Shaping a nanobody against the ribosome-associated inhibitor RaiA

The surface this nanobody covers is one side of a beta sheet, together with a loop at the sheet's edge and the helix lying alongside. It mixes small hydrophobic patches and exposed backbone with polar and charged side chains. It belongs to RaiA, a ribosome-associated translation inhibitor from Vibrio. All structures and binding effects described here come from computational prediction, and none from measurement.

The target sequence is: MKVNITGKNIEITSAIREHIESKFKKLEKWQVDIIKCQTNFSEEPNKQKKFEAVITVPKGQLVASAIHEDLYTAVNEVEQKIERQLNKLRHKPEARRAEKPELEEELD

The starting nanobody is: QVQLQESGGGTVQPGGSLKLSCSAAPERLSSFNAVGWFRQAPGQEREFVAGIISLFSSTYYADSVKGRFTISRDNAMNAVYLQMNSVKAEDTAVYYCAAVRSEGFKWDPDEFDYWGQGTQVTVSS

Co-folded model of the target and the binder:
């Protein structure tokens, strides 16, 4: 799985790159076809770091972010959030449109 | 309570162009993880047209509109646009703006929680 890693005002070292790739490799256990991984680091106020990810799966996206002063912790938190979303997708049936009419009635 | 509002619908000749707009209130469109355009022709189910992810402004298109339609976002104007070029008769439909706050979703009407009332686009000669 190829992970695209960018940084805004943050140097992407080989150590953090290896950490991201190692953590995201664990996502393969969910048996969901992961087409693309886009990630970014950015500097936030008060020495905080923001790590963001968008994971492309068939016909969908998984989005997560975390802020922490430690870059490695931010990566770990994002990976955990993505795992929870992958778990949800694995359990969803594909053909379910006809069974959800309540949304339209709720808007009335 | 968020309201989505589409505008810009109307009648256009085949091969022509039309630009749709979507906005939200009281929250801004940027507060959602994604905004998508869907459409529904008479007698058909709602189908995905184009979508944009708040992170990275990544865009996605249905195969039937790829190369002809462009989705874009202007956060200063609190708007998401659908530029429709080289329109065809089969593009005739009510177009809906929709938004999702969930972190994981598919480009499927059932996955989107917030919807506008729709704007009619009619392609006729």
């Amino acid at each position: 799985m190829k992970v695209n890693i960018t940084g805004k005002n943050i140097e992407i070292t080989s150590a953090i790159r290896e950490h991201i790739e190692s953590k995201f490799k664990k996502l393969e256990k969910w048996q969901v076809d992961i087409i693309k991984c886009q990630t970014n680091f950015s500097e936030e106020p008060n020495k905080q770091k923001k790590f963001e990810a968008v994971i492309t799966v068939p016909k969908g996206q998984l989005v997560a972010s975390a802020i922490h002063e430690d870059l490695y912790t931010a990566v770990n938190e994002v990976e955990q959030k993505i795992e929870r979303q992958l778990n949800k997708l694995r359990h969803k049936p594909e053909a379910r449109r006809a069974e959800k009419p309540e949304l339209e009635e709720e808007l009335d | 309570q968020v309201q989505l509002q589409e505008s810009g619908g109307g009648t256009v000749q085949p091969g022509g162009s039309l630009k749709l707009s979507c906005s939200a209130a009281p929250e801004r469109l940027s507060s959602f993880n994604a905004v998508g355009w869907f459409r529904q022709a008479p007698g058909q189910e709602r189908e995905f047209v184009a979508g944009i992810i708040s992170l990275f402004s990544s865009t996605y298109y249905a195969d039937s509109v790829k190369g002809r339609f462009t989705i874009s976002r202007d956060n200063a104007m609190n708007a998401v646009y659908l530029q429709m070029n080289s329109v065809k008769a089969e593009d005739t439909a009510v177009y809906y703006c929709a938004a999702v706050r969930s972190e994981g979703f598919k480009w499927d009407p059932d996955e989107f929680d917030y919807w506008g009332q729709g704007t009619q686009v009619t392609v006729s000669s």

Residues are numbered sequentially along each chain, with no antibody numbering scheme. Every edit is on the binder, and each round is compared with the baseline, the best design up to that point.

At the start, the binder's CDR2 loop lays Leu55 and Phe56 on the sheet around the target's Val54. In CDR3, Glu103, Phe105 and Trp107 form backbone hydrogen bonds with the target's Val63, Gln61 and Lys59, respectively.

Round 1 changes phenylalanine 105 to tyrosine, tryptophan 107 to glycine, proline 109 to glutamate and glutamate 111 to aspartate, and is predicted to weaken binding. The aromatic rings at 105 and 107 packed on the target's Gln61, Glu111 formed a salt bridge with its Lys92, and Pro109 had no lasting contact. The variant cannot be placed reliably. Trading a large ring and a rigid proline for more flexible residues may loosen CDR3.

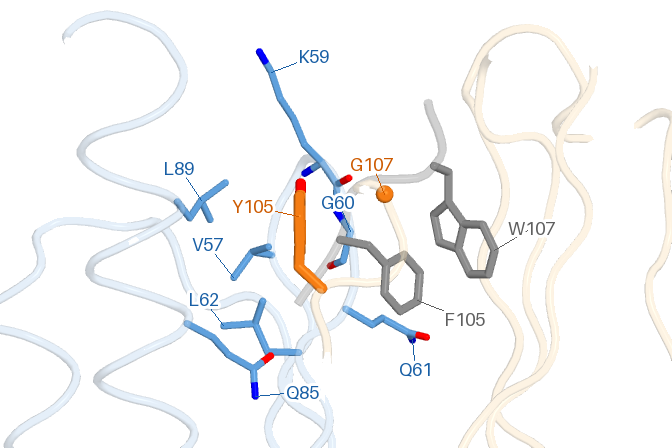
Phenylalanine 105 to tyrosine and tryptophan 107 to glycine near the target's Lys59, Gln61 and Leu62, with old side chains gray, new ones orange and target residues blue. Dashes in these pictures mark polar contacts in a single prediction; a bond that most other predictions lack is treated as absent in the text.

Round 2 makes a single edit, tryptophan 107 to leucine, which is predicted to impair binding. Tryptophan bonded to the backbone of the target's Lys59 and rested against Gln61; with leucine, no clear binding position emerges. Leucine has the same backbone groups, so this arrangement of CDR3 probably relies on the broad ring.

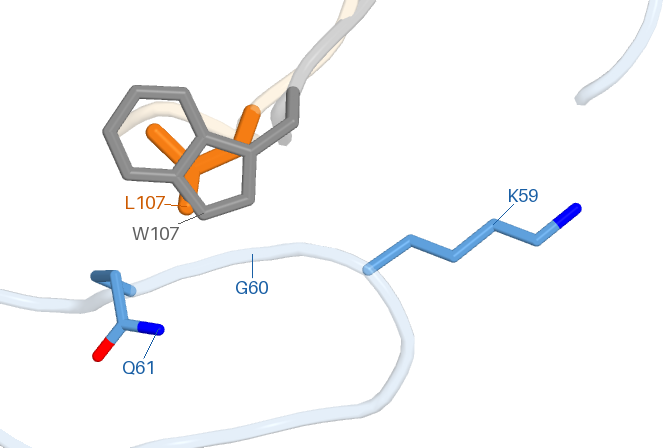
Tryptophan 107 to leucine, overlaid on the earlier pose beside the target's Lys59, Gly60 and Gln61.

In round 3, phenylalanine 56 to tyrosine comes with glutamate 103 to aspartate, glycine 104 to aspartate and phenylalanine 105 to leucine. The set is predicted to destabilize the complex. Phe56 covered the target's Gln38, Thr39, Asn40, Glu52 and Val54, while residues 103 to 105 followed the strand from its Gln61 to Val63. With both loops altered and the new placement uncertain, no edit can be singled out.

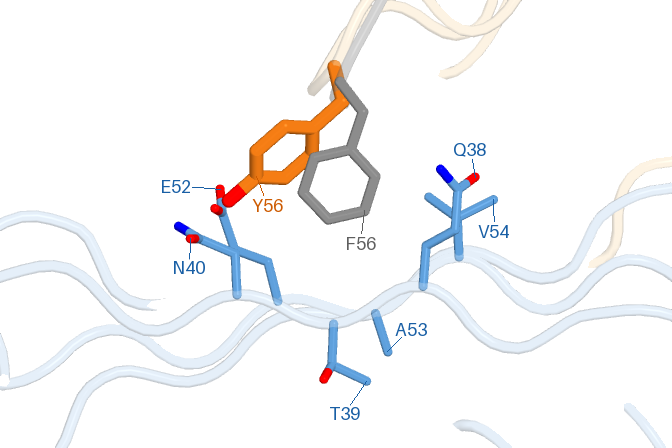
Phenylalanine 56 to tyrosine, overlaid on the earlier pose near the target's Gln38, Asn40 and Val54.

Round 4 pairs leucine 55 to asparagine with glutamate 103 to aspartate, and is predicted to weaken binding. Leu55 sat on the target's Glu52, Val54 and Val63, and Glu103 lay against its Val63 and Gln85. The variant's position is unresolved. A polar amide is plausibly a poor cover for valines, and aspartate has less reach than glutamate.

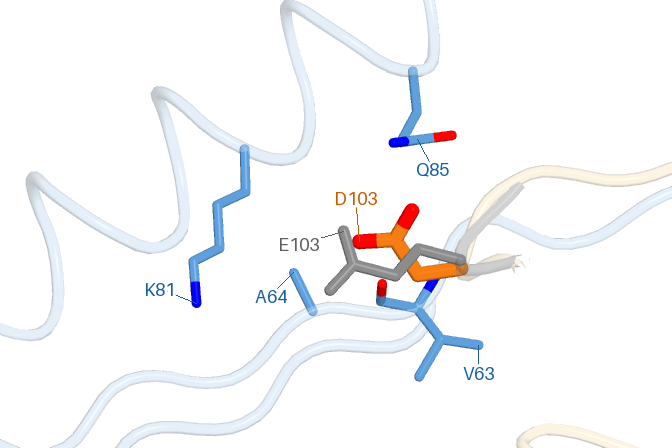
Glutamate 103 to aspartate, overlaid on the earlier pose near the target's Val63, Lys81 and Gln85.

Round 5 brings phenylalanine 56 to lysine, tyrosine 60 to glycine, serine 102 to glutamine and phenylalanine 105 to arginine. Together they are predicted to impair binding, and leave no dependable model of the complex. Tyr60 had hydrogen-bonded to the target's Thr56 and Gln61, while Ser102 only grazed its Gln85. Removing that tyrosine and both phenylalanines probably costs too much packing, and the added positive charge may suit a lysine-rich site badly.

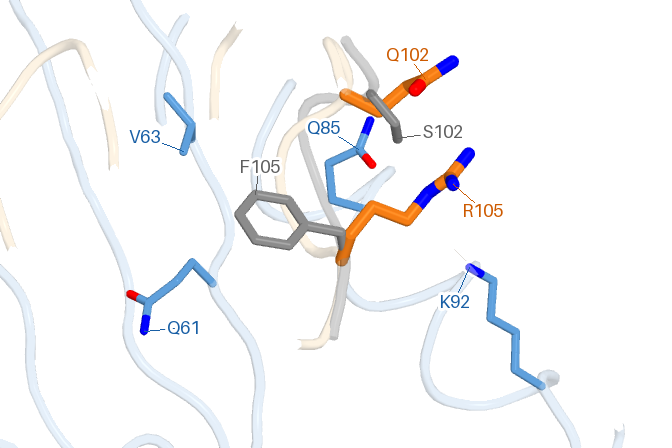
Phenylalanine 105 to arginine and serine 102 to glutamine, overlaid on the earlier pose near the target's Gln61, Val63 and Gln85.

Round 6, valine 100 to isoleucine, is predicted to leave binding essentially unchanged. Neither side chain keeps a contact with the target, so the extra carbon has nothing there to work on. The baseline keeps valine.

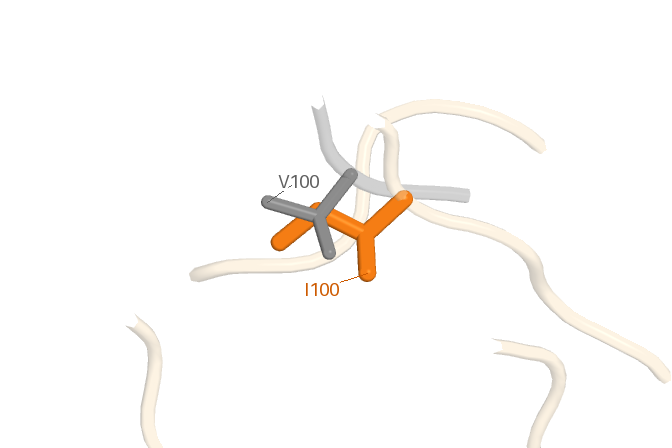
Valine 100 to isoleucine, with no target residue close enough to draw.

For round 7 the edit is glycine 104 to alanine, and the predicted stability of the complex stays about the same. Glycine brushed the target's Gln61, Leu62 and Gln85, and the new methyl group packs on Gln85. There seems to be room for it but little to gain, and glycine stays.

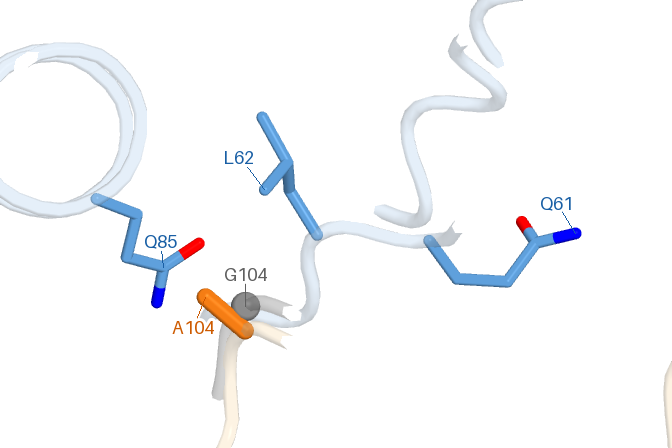
Glycine 104 to alanine beside the target's Gln61, Leu62 and Gln85.

Round 8 combines asparagine 33 to histidine, leucine 55 to lysine, proline 109 to isoleucine and aspartate 110 to histidine, and is predicted to destabilize the complex. Asn33, in CDR1, lightly touched the target's Val63, and residues 109 and 110 had no persistent contacts. The variant has no trustworthy placement. Putting a charge where Leu55 covered the target's valines is a likely cost, though it is not tested alone.

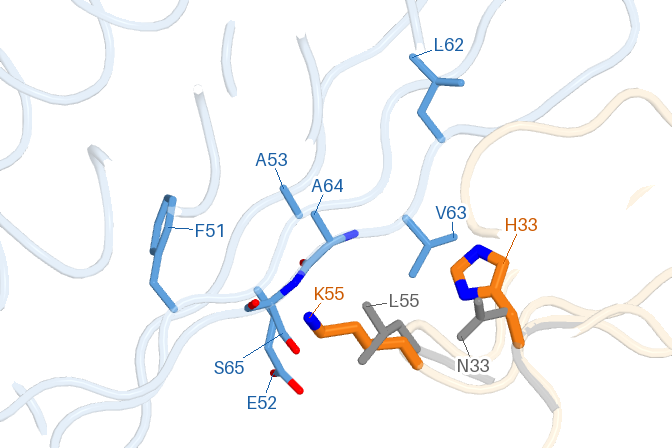
Leucine 55 to lysine and asparagine 33 to histidine, overlaid on the earlier pose near the target's Glu52, Val63 and Ser65.

Round 9 changes isoleucine 53 to valine and serine 102 to glutamate, a pair predicted to strengthen binding. Valine packs on the target's Gln61 just as isoleucine did. Where serine skimmed the target's Gln85, glutamate forms a salt bridge with Lys88 on the helix. That charge pairing is an appealing explanation, but the binder also shifts, and the two edits are not separated. Both enter the baseline.

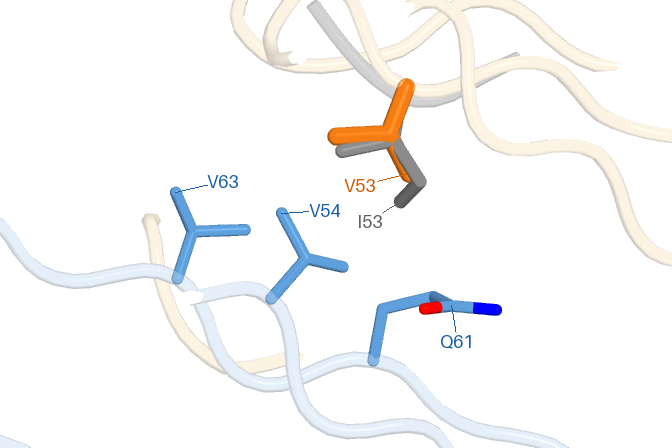
Isoleucine 53 to valine beside the target's Val54, Gln61 and Val63.

In round 10, glutamate 103 to tryptophan and lysine 106 to methionine are predicted to impair binding. Trp103 packs on the target's Arg84 but gives up the backbone bond to Val63, which passes to the binder's Gly104. Met106 extends the lysine's contact with the target's Lys59 to Gly60, Leu62 and Leu89. The binder moves, however, and its Phe56 loses the target's Thr39 and Glu52. The new packing apparently fails to repay those losses and the removal of an acid near the basic helix.

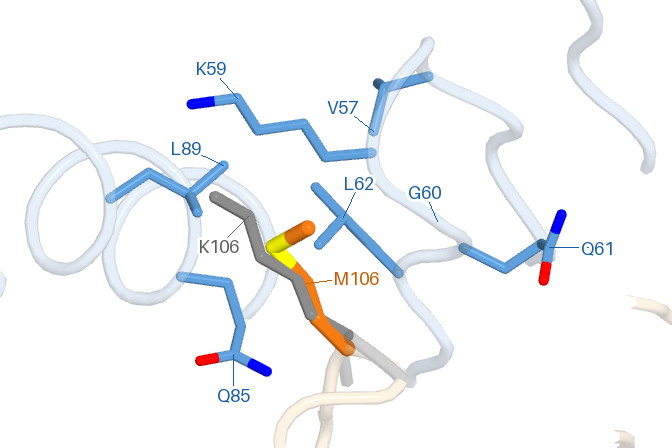
Lysine 106 to methionine near the target's Lys59, Leu62 and Leu89, with the old binder overlaid on the new pose.

Round 11 makes the edits leucine 55 to methionine, phenylalanine 56 to tryptophan, glutamate 103 to histidine and lysine 106 to aspartate. They are predicted to weaken binding sharply. The old residues covered the target's sheet around Val54, bonded to its Val63 and touched its Lys59; their replacements yield no credible pose. Longer or bulkier side chains may fit the sheet poorly, but the CDR3 edits could equally be responsible.

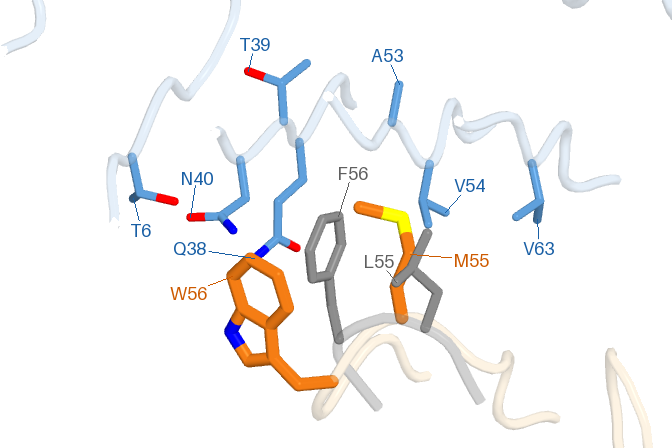
Phenylalanine 56 to tryptophan and leucine 55 to methionine, overlaid on the earlier pose near the target's Gln38, Asn40 and Val54.

Round 12, serine 58 to valine, is predicted to improve binding greatly. Ser58 hydrogen-bonded to the target's Gln38 in the starting design, but in the current baseline it only skirts Gln38 and Val54. Valine packs against Val54, so an underused hydroxyl seems to have been exchanged for useful hydrophobic contact. The binder's Lys106 also moves from the target's Lys59 to Leu89. Val58 is carried forward.

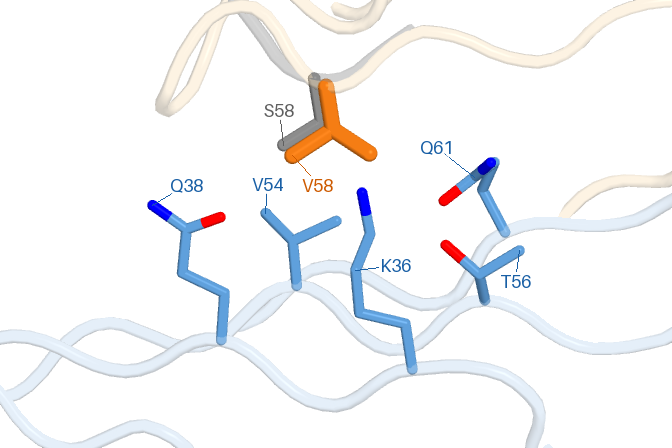
Serine 58 to valine near the target's Gln38, Val54 and Thr56.

Round 13 joins tryptophan 107 to leucine with glutamate 111 to aspartate, and is predicted to destabilize the complex severely. Trp107 lay along the target's Lys59, Gly60 and Gln61, and Glu111 paired with its Lys92. The variant cannot be positioned with any certainty. Both replacements are smaller and may fall short of those partners in this arrangement of the loop.

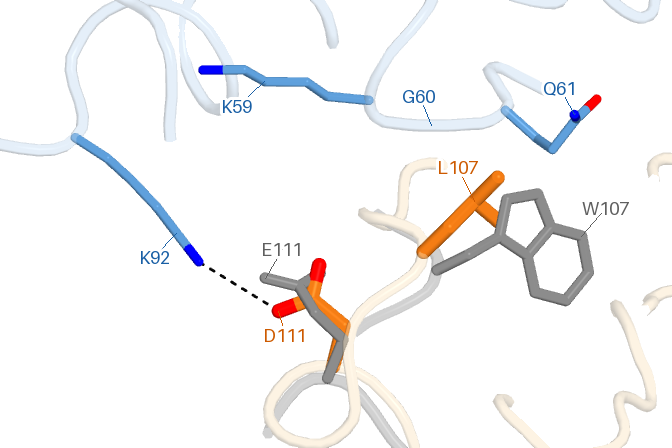
Tryptophan 107 to leucine and glutamate 111 to aspartate near the target's Lys59, Gln61 and Lys92.

In round 14, valine 100 to isoleucine accompanies tryptophan 107 to leucine, and the result is predicted to impair binding heavily. Val100 still had no regular target contact, and the variant's placement is again unclear. Given rounds 2 and 6, losing the ring from the target's Lys59 to Gln61 stretch is the likelier cause.

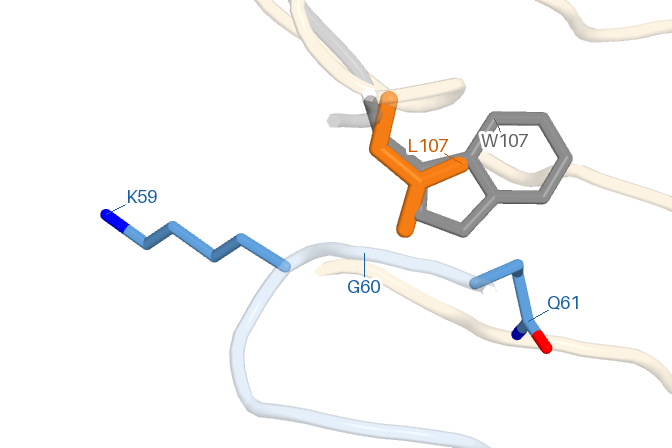
Tryptophan 107 to leucine, overlaid on the earlier pose next to the target's Lys59, Gly60 and Gln61.

Round 15 changes phenylalanine 105 to tyrosine, lysine 106 to isoleucine, tryptophan 107 to leucine and glutamate 111 to aspartate. The combination is predicted to strengthen binding substantially, and becomes the baseline. The binder shifts, and Ile106 leaves the target's Leu89 to take over the backbone bond with Gln61 from residue 105, packing on Gly60 and Gln61. Tyr105 now lies on the target's Leu62 and Leu89 and hydrogen-bonds to Gln85 and the backbone of Lys59. Leu107 packs on the target's Lys59, and Asp111 pairs with Lys88 in place of Lys92. Elsewhere, the binder's Asn33 gains a hydrogen bond to the target's Ser65, while Phe56 loses some of its hold on the sheet.

Round 13 made the same edits at 107 and 111 on the same baseline, so the difference comes from Tyr105, Ile106 or both. They appear to take over the tryptophan's work, which would explain why leucine is now acceptable.

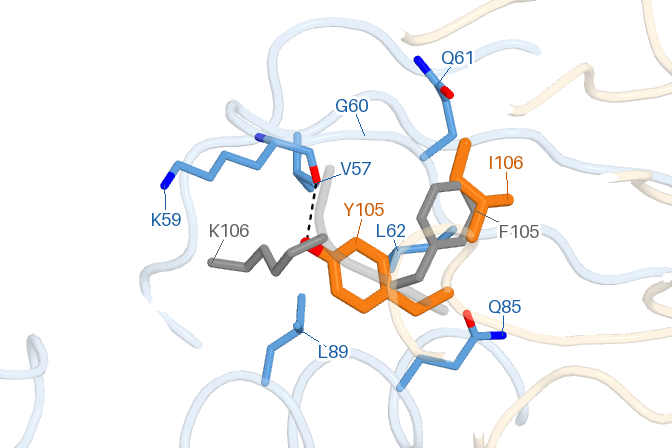
Phenylalanine 105 to tyrosine and lysine 106 to isoleucine near the target's Lys59, Gln61, Leu62 and Leu89.

Round 16 tries valine 53 to threonine with glycine 104 to tyrosine, and is predicted to weaken binding markedly. Thr53 keeps the target's Val54 but loses Val63. Tyr104 packs on that Val63 but lacks glycine's backbone bond to it, and the binder's Glu102 and Tyr105 lose their bonds to the target's Ser65 and Lys59. A bulky ring may pry CDR3 off the strand, and a hydroxyl at 53 may suit the valines poorly.

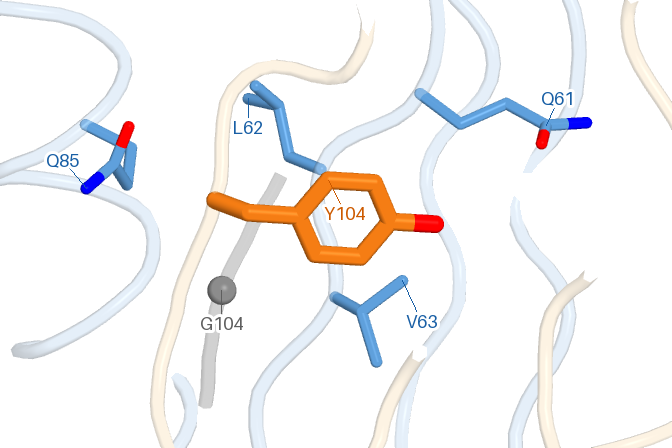
Glycine 104 to tyrosine near the target's Gln61, Leu62 and Val63.

The best design is therefore the one from round 15, which also carries the edits from rounds 9 and 12. It is predicted to bind far more strongly than the starting nanobody, with a confidently modelled interface.

Its sequence is: QVQLQESGGGTVQPGGSLKLSCSAAPERLSSFNAVGWFRQAPGQEREFVAGIVSLFSVTYYADSVKGRFTISRDNAMNAVYLQMNSVKAEDTAVYYCAAVREEGYILDPDDFDYWGQGTQVTVSS

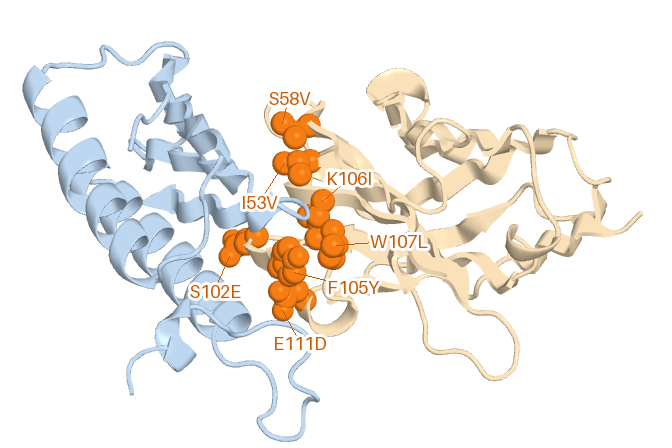
The whole final complex, with the target pale blue, the binder pale orange and side chains that differ from the start as orange spheres.

For this target, the predictions favor a CDR3 that runs along the exposed strand, with backbone bonds from the binder's Glu102, Gly104 and Ile106 to the target's Ser65, Val63 and Gln61. Position 104 is best kept small, while tyrosine at 105 and isoleucine at 106 cover the target's Leu62, Leu89 and Gly60. Acids suit the basic helix, where the binder's Glu102 pairs with the target's Lys81, Glu103 with Arg84, and Asp108 and Asp111 with Lys88. In CDR2, the predictions favor hydrophobic side chains: Val53 and Leu55 over the target's Val54, Phe56 on its Gln38 and Val58 on its Gln61.

They disfavor shrinking Trp107 unless its neighbors change with it. Designs with polar residues at 53 or 55, a large ring at 104, or replacements for Phe56 or Glu103 are also predicted to bind less well, although each of those edits was tried only alongside others.